# Fitting a minibinder to the minor tail protein of Gaiavirus

The binder covers an exposed strand edge on the Gaiavirus minor tail protein, together with the largely hydrophobic surface between that strand and the neighbouring helices. Arginines and acidic residues border the patch.

Target sequence: MRTRTLEVIAPITPDMEVDVLRWLNRESFEIMAEDRGLMVIDYIETELDPKTISRESRELMPDARWVEFKVVCKYQPEIEELLNQHLGRQDD

Starting binder, 73 residues: SKYKELLKKAIEKLEEELEKALKEDSNSSRFELEFDSPPFRFRIIGPGPASENDIKILDFLIDILEKIVKTLQ

Co-folded model of the target and the binder:
């Protein structure tokens, strides 16, 4: 099984908040991953204590809250493999 | 905007770091890529060495970051 865990820390400023709730969620990431041949298997969103953020980053975005988006996904070779076995599809 | 400029820089760094990881021939049982492009921080981990399939992971991360940019409009 080929999995990747993606961790992104990003600042979220007050003017982004409505769109963050609407567009930065598990369902949206599942759709985006599927378009890239990936499957999301876990999603965790964590607000971080600003004390854990570097001084340089906090100075760039002093009014932001800090969010870690953690996405666990896998590359879908087993689904492609099952289809190839049943339908004779080529892997290339 | 300042946020968009910093994010574009982060995307360029992400692409550079993945290219470097793909060029390194490794028998590692674990892939780990971690770097800062303030104010952003990225970490990608998983089993096995980097492979061409990790380009899909890069594209997915860029899609996430571009969605974040759209929240600024």

The binder's second strand pairs with the target's edge, with R41, R43 and I45 making backbone hydrogen bonds to target I9, E7 and T5. Its second helix lies alongside, setting F60 among target L6, F29, M32, A33 and L38. Near the binder's N terminus, Y3 meets target P11, M16 and M61.

All structures and binding effects described here are computed, and none is measured. Each candidate is built from the best design so far and compared with it.

## F40E + D63A

This candidate is predicted to bind worse than the starting design, and is set aside. Binder F40 rests against target A10 and P11, which glutamate only grazes. In the second helix, alanine gives up the salt bridge from D63 to target R36. Either a charge beside a nonpolar patch or the missing ion pair could account for the loss.

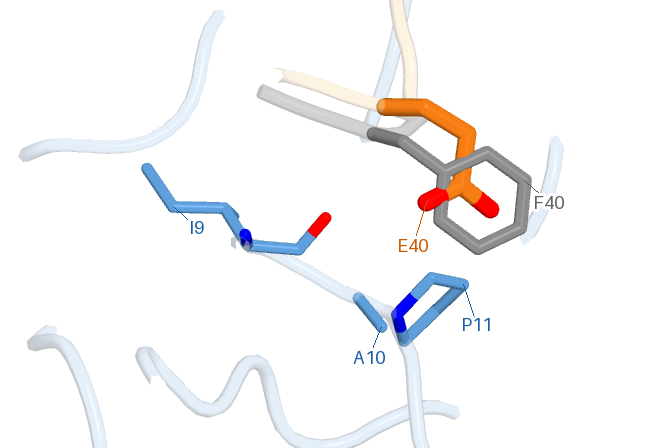
F40E beside target I9, A10 and P11, with the old side chain in gray, the new one in orange and target residues in blue. These views use one predicted model apiece and draw its polar contacts as dashes; only those that persist from model to model count as bonds in the text.

## Y3F + P47Q

Predicted affinity is essentially unchanged, so the starting design stays. Without its hydroxyl, binder residue 3 loses the hydrogen bond to the backbone of target P11 and keeps only a faint touch on M61. Q47 preserves proline's backbone bond to target R4. The tyrosine's contacts appear dispensable here.

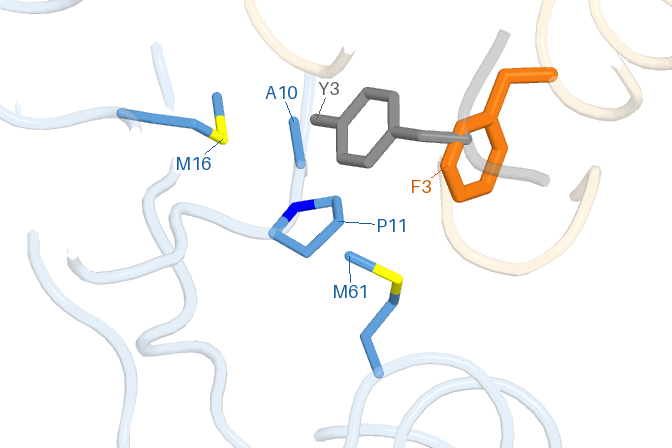
Y3F with target A10, P11, M16 and M61.

## K56L + L61P

The result is a large predicted loss, and the candidate is dropped. Originally, binder K56 lies against target Y75 and binder L61 against target L6; now the binder has no reliable placement to inspect. Proline lacks the amide hydrogen that a helix needs, making L61P the likelier cause, although this pair cannot establish that.

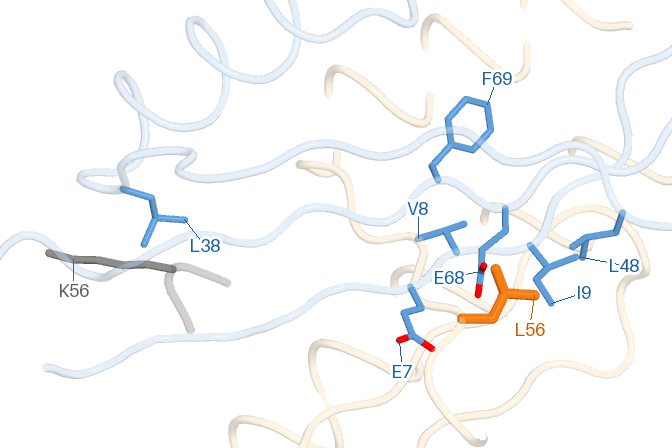
K56L, with the variant laid onto the earlier design's pose, shown with target residues including V8, I9 and L38.

## F40M + N53F

Computed binding holds level, and neither substitution is kept. Methionine retains the contact with target A10 but not P11. Early in the binder's second helix, N53 touches only target Y75, whereas phenylalanine also reaches R2, T3, R4, L38 and K74. This broader footprint brings no net benefit, though the two changes might offset each other.

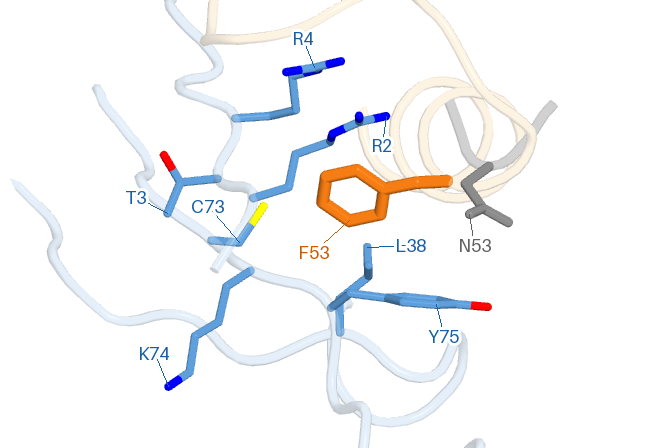
N53F among target R2, T3, R4, L38, C73, K74 and Y75.

## P38D + D63F

These substitutions make no appreciable predicted difference and are left behind. In a binder loop, aspartate trades proline's contact with target E56 for a hydrogen bond to S57. F63 lies against target M32 and R36, but the salt bridges from binder positions 63 and 59 to R36 both vanish. The new contacts may compensate for them.

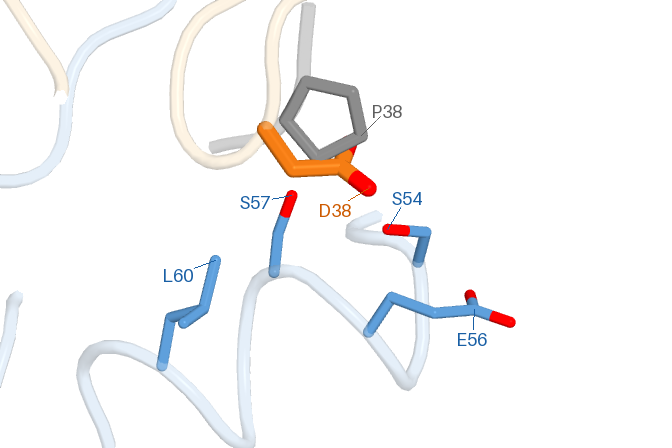
P38D near target S54, E56, S57 and L60.

## P47S + K56W

Predicted affinity is lower, and the starting design remains the best design so far. Serine keeps the backbone bond to target R4, and tryptophan meets target Y75 as lysine did. Binder Y3 loses its hold on target P11 and M16, but that also happens in level candidates, so the contacts leave this loss unexplained.

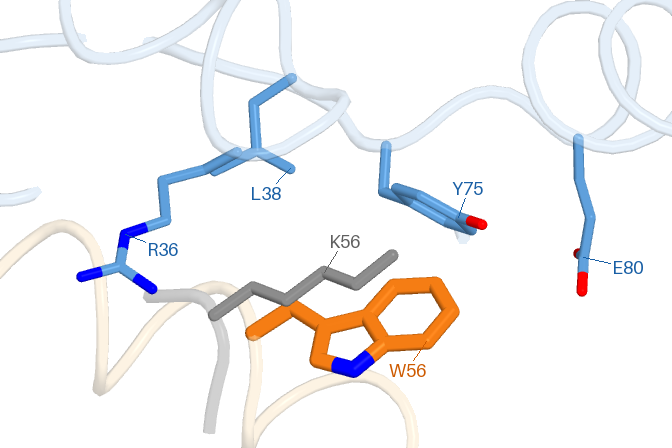
K56W with target R36, L38, Y75 and E80.

## I44Q + L65D

Computed binding goes down sharply, and the pair is rejected. On the pairing strand, binder I44 contacts target L6, whereas glutamine merely brushes R4 and T5. Binder L65 lightly touches target V8, while aspartate finds no lasting partner. The whole binder shifts, suggesting that polar groups at these hydrophobic positions disturb its core or its seating.

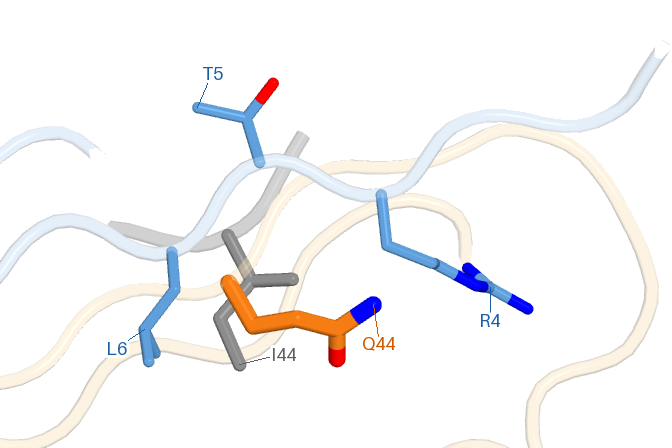
I44Q opposite target R4, T5 and L6.

## R43V + T71H

The candidate is predicted to bind about as well as the starting design, which stays. Valine loses arginine's salt bridge to target E7 but maintains the backbone pairing. Near the binder's C terminus, histidine adds target M16 to threonine's contact with D19. The strand seems able to pair without the ion pair.

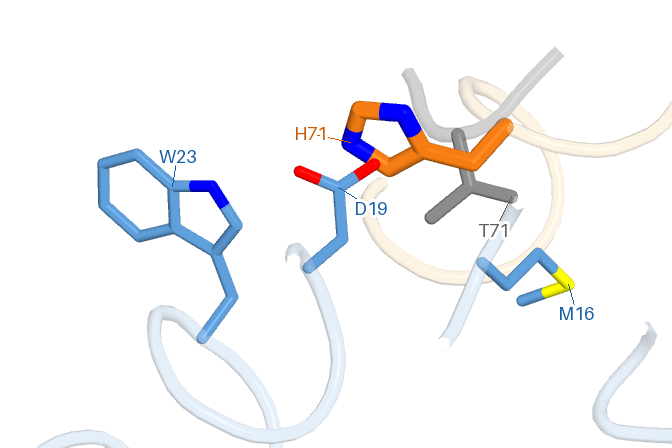
T71H with target M16, D19 and W23, the old binder laid onto the new pose.

## K2F + L6M

There is neither a predicted gain nor a loss, and nothing carries forward. In the binder's first helix, phenylalanine exchanges lysine's hydrogen bond to the backbone of target L60 for nonpolar contact with L60 and M61. Binder L6 hardly reaches those residues, and methionine makes no consistent contact. This margin appears tolerant.

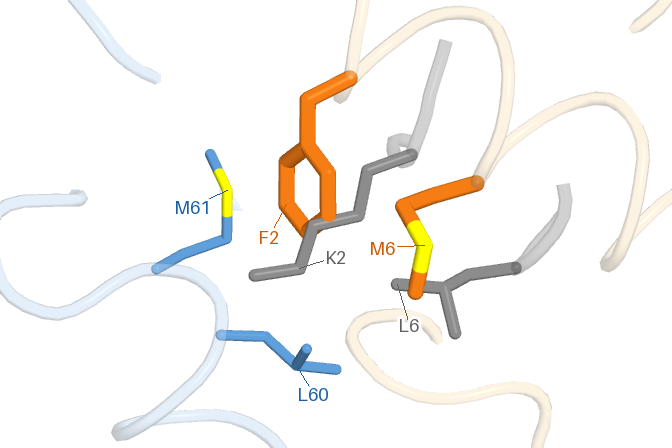
K2F and L6M beside target L60 and M61.

## F40L + N53Q

Predicted affinity stays where it was, as does the best design so far. Leucine only skims target A10 and P11, and glutamine touches target Y75 much as asparagine does. Close contact from a ring at binder position 40 therefore seems optional, at least with a nonpolar replacement.

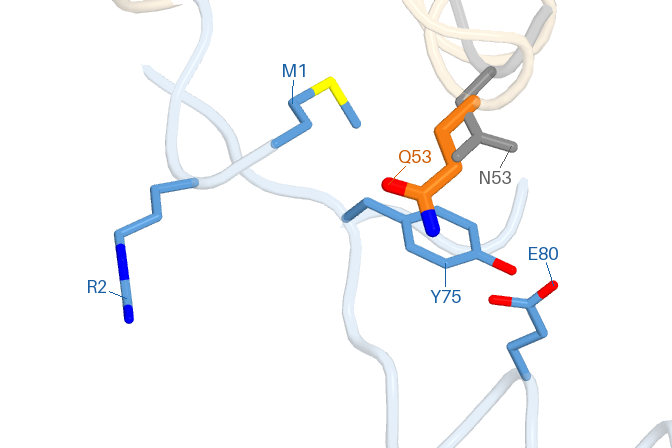
N53Q with target M1, R2, Y75 and E80.

## G46Q + I64Y

This pair brings a predicted loss and is discarded. Tyrosine extends binder I64's contact with target F29 to W23, L24, S28 and M32, and hydrogen-bonds to the W23 backbone. Glutamine presses against target R4, which glycine scarcely touches, while binder F31 and P47 lose their contacts with that arginine. A side chain at 46 may crowd the strand's end, though the tyrosine could also be responsible.

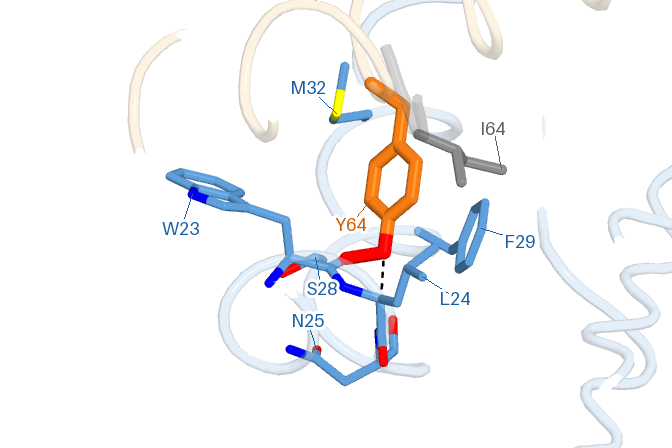
I64Y against target W23, L24, N25, S28, F29 and M32.

## G46N + L72Y

The candidate is predicted to bind far worse and goes no further. At the end of the binder's second helix, tyrosine contacts target M16 as leucine does. Asparagine hydrogen-bonds to target R4, but the backbone bonds from binder P47 and P49 to R4 disappear, as does F31's contact. Both replacements of G46 disturb this arrangement, which suggests that glycine leaves room for it.

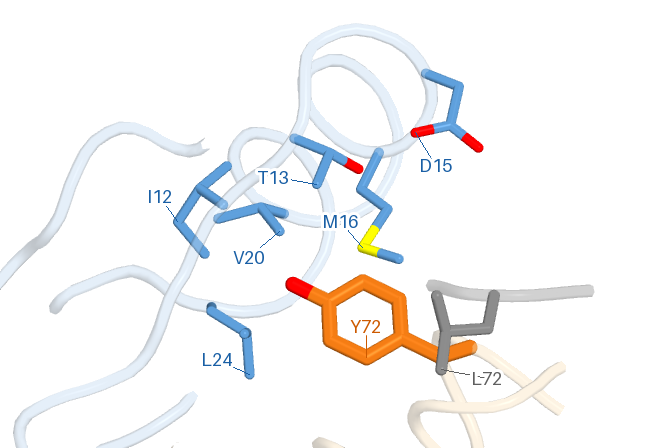
L72Y with target I12, T13, D15, M16, V20 and L24.

## K2Y + P47Y

Computed binding barely moves, so the starting design is retained. Binder Y2 loses lysine's hydrogen bond to target L60 and makes only glancing contact. Y47 still bonds to target R4 through its backbone, as proline, glutamine and serine do, so that bond is indifferent to the side chains tried.

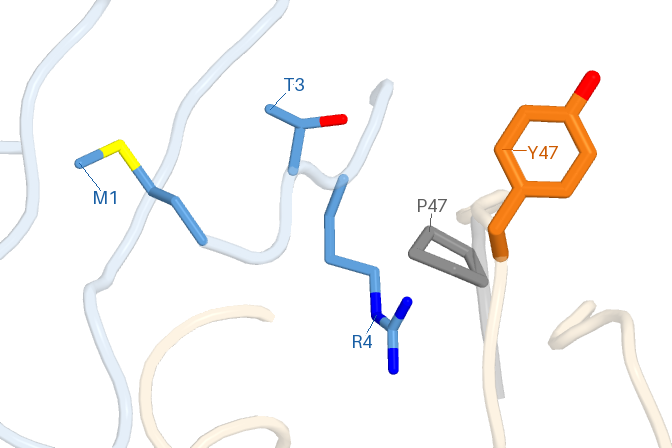
P47Y near target M1, T3 and R4.

## P49A + T71D

Predicted affinity is higher, and this candidate becomes the best design so far. In the binder's loop, alanine keeps the backbone bond to target R4 and adds one to R2. Aspartate replaces threonine's contact with target D19 by a salt bridge to R22 and a hydrogen bond to W23. A carboxylate suits an arginine and an indole NH, but the gain cannot be assigned to either substitution alone.

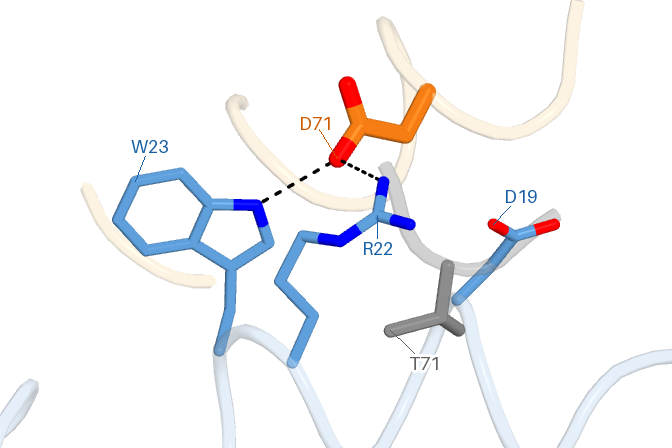
T71D with target D19, R22 and W23, the old binder laid onto the new pose.

## I44V + K56E

Against the design carrying A49 and D71, predicted binding is unchanged, and the pair is not adopted. The shorter valine keeps target L6 but loses isoleucine's contact with R4. Binder K56, now only grazing target R36 and L38, becomes a glutamate that forms a salt bridge with R36. Complementary charge yields no net advantage here.

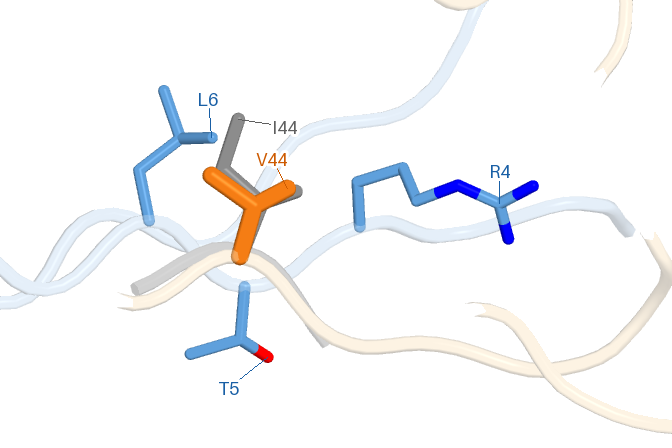
I44V opposite target R4, T5 and L6.

## N53E + F60M

The predicted outcome is a tie, leaving the best design so far in place. Glutamate keeps asparagine's contact with target Y75 and adds salt bridges to R2 and R4. Methionine still meets target F29, M32, A33 and R36 but lacks phenylalanine's reach to L6, L38 and C73. Better electrostatics may be balancing a less fully filled pocket.

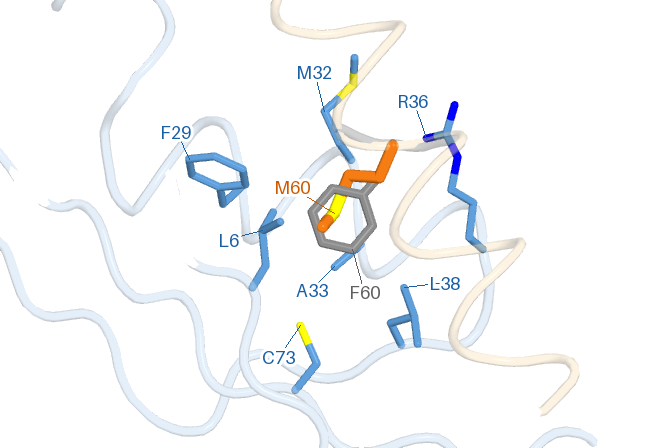
F60M among target L6, F29, M32, A33, R36, L38 and C73.

## F40Y + I45L

Computed binding goes down, and both substitutions are abandoned. Tyrosine covers target A10 and P11 as phenylalanine does, and leucine keeps the backbone bond to target T5 while adding side-chain contact. Binder I44 loses its contact with target R4, but the contacts offer little explanation. Possibly the hydroxyl is poorly accommodated, or leucine supports the strand less well than β-branched isoleucine.

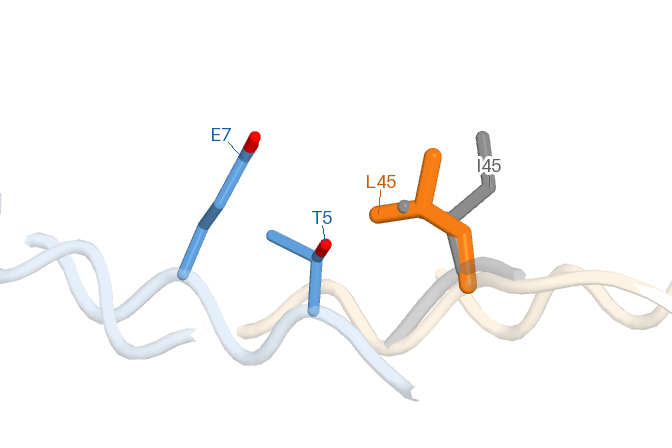
I45L beside target T5 and E7.

## N53I + K56L

This candidate gives a predicted gain and takes over as the best design so far. Where asparagine touches only target Y75, isoleucine also meets R4, L38 and K74, and its backbone hydrogen-bonds to Y75. One helical turn along, leucine settles against target L38, which lysine hardly reaches. Together they plausibly extend the hydrophobic interface. The presence of K56L here also points to proline as the cause of the large predicted loss with K56L + L61P.

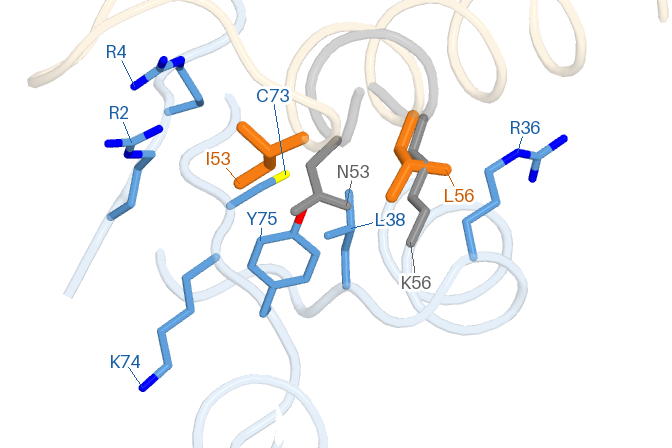
N53I and K56L with target R2, R4, R36, L38, C73, K74 and Y75.

## L18I + I45T

Predicted affinity is much the same, and neither substitution is retained. Binder position 18, in the first helix, has no persistent target contact with either residue. Threonine, β-branched like isoleucine, preserves the backbone bond to target T5, so a small polar side chain appears acceptable at 45.

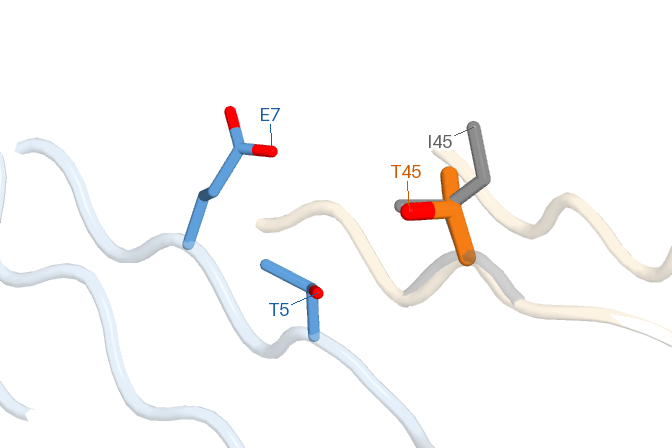
I45T beside target T5 and E7.

## The resulting design

The best design overall carries P49A + N53I + K56L + T71D and is predicted to bind better than the starting design, with a confidently modelled interface.

Final binder sequence: SKYKELLKKAIEKLEEELEKALKEDSNSSRFELEFDSPPFRFRIIGPGAASEIDILILDFLIDILEKIVKDLQ

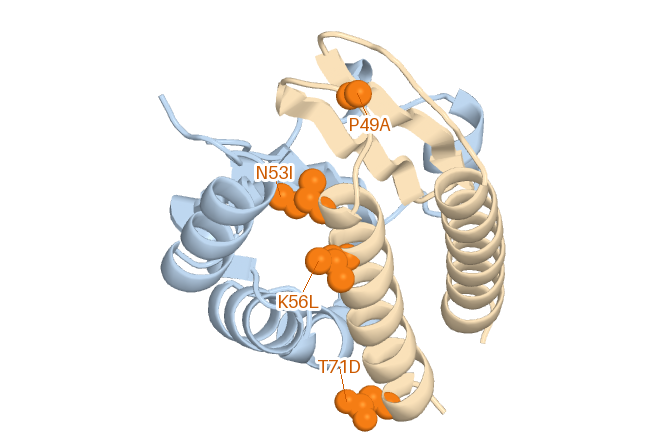
The final complex, with the target in pale blue, the binder in pale orange and side chains that differ from the start as orange spheres.

## What this target wants from a binder

The predictions favor a strand paired with target T5, E7 and I9 through binder positions 45, 43 and 41, beside an intact helix with a hydrophobic face. On that face, F60 occupies the pocket around target L6, F29 and L38, flanked by I57, L61 and I64. The strand does best with nonpolar residues at 40 and 44, a β-branched residue at 45 and glycine at 46, next to the backbone bonds with target R4.

The predicted gains come at the ends of this helix: aliphatic residues at 53 and 56 against target L38 and Y75, and aspartate at 71 facing target R22 and W23, together with alanine in the loop at 49. Each gain belongs to a pair, so individual contributions remain uncertain.

The predictions argue against proline within the helix, side chains at 46, and polar replacements at 44 and 65 together. Acidic binder residues at 54, 59 and 63 complement target R4 and R36, but extra salt bridges or a wider footprint do not by themselves ensure higher predicted affinity.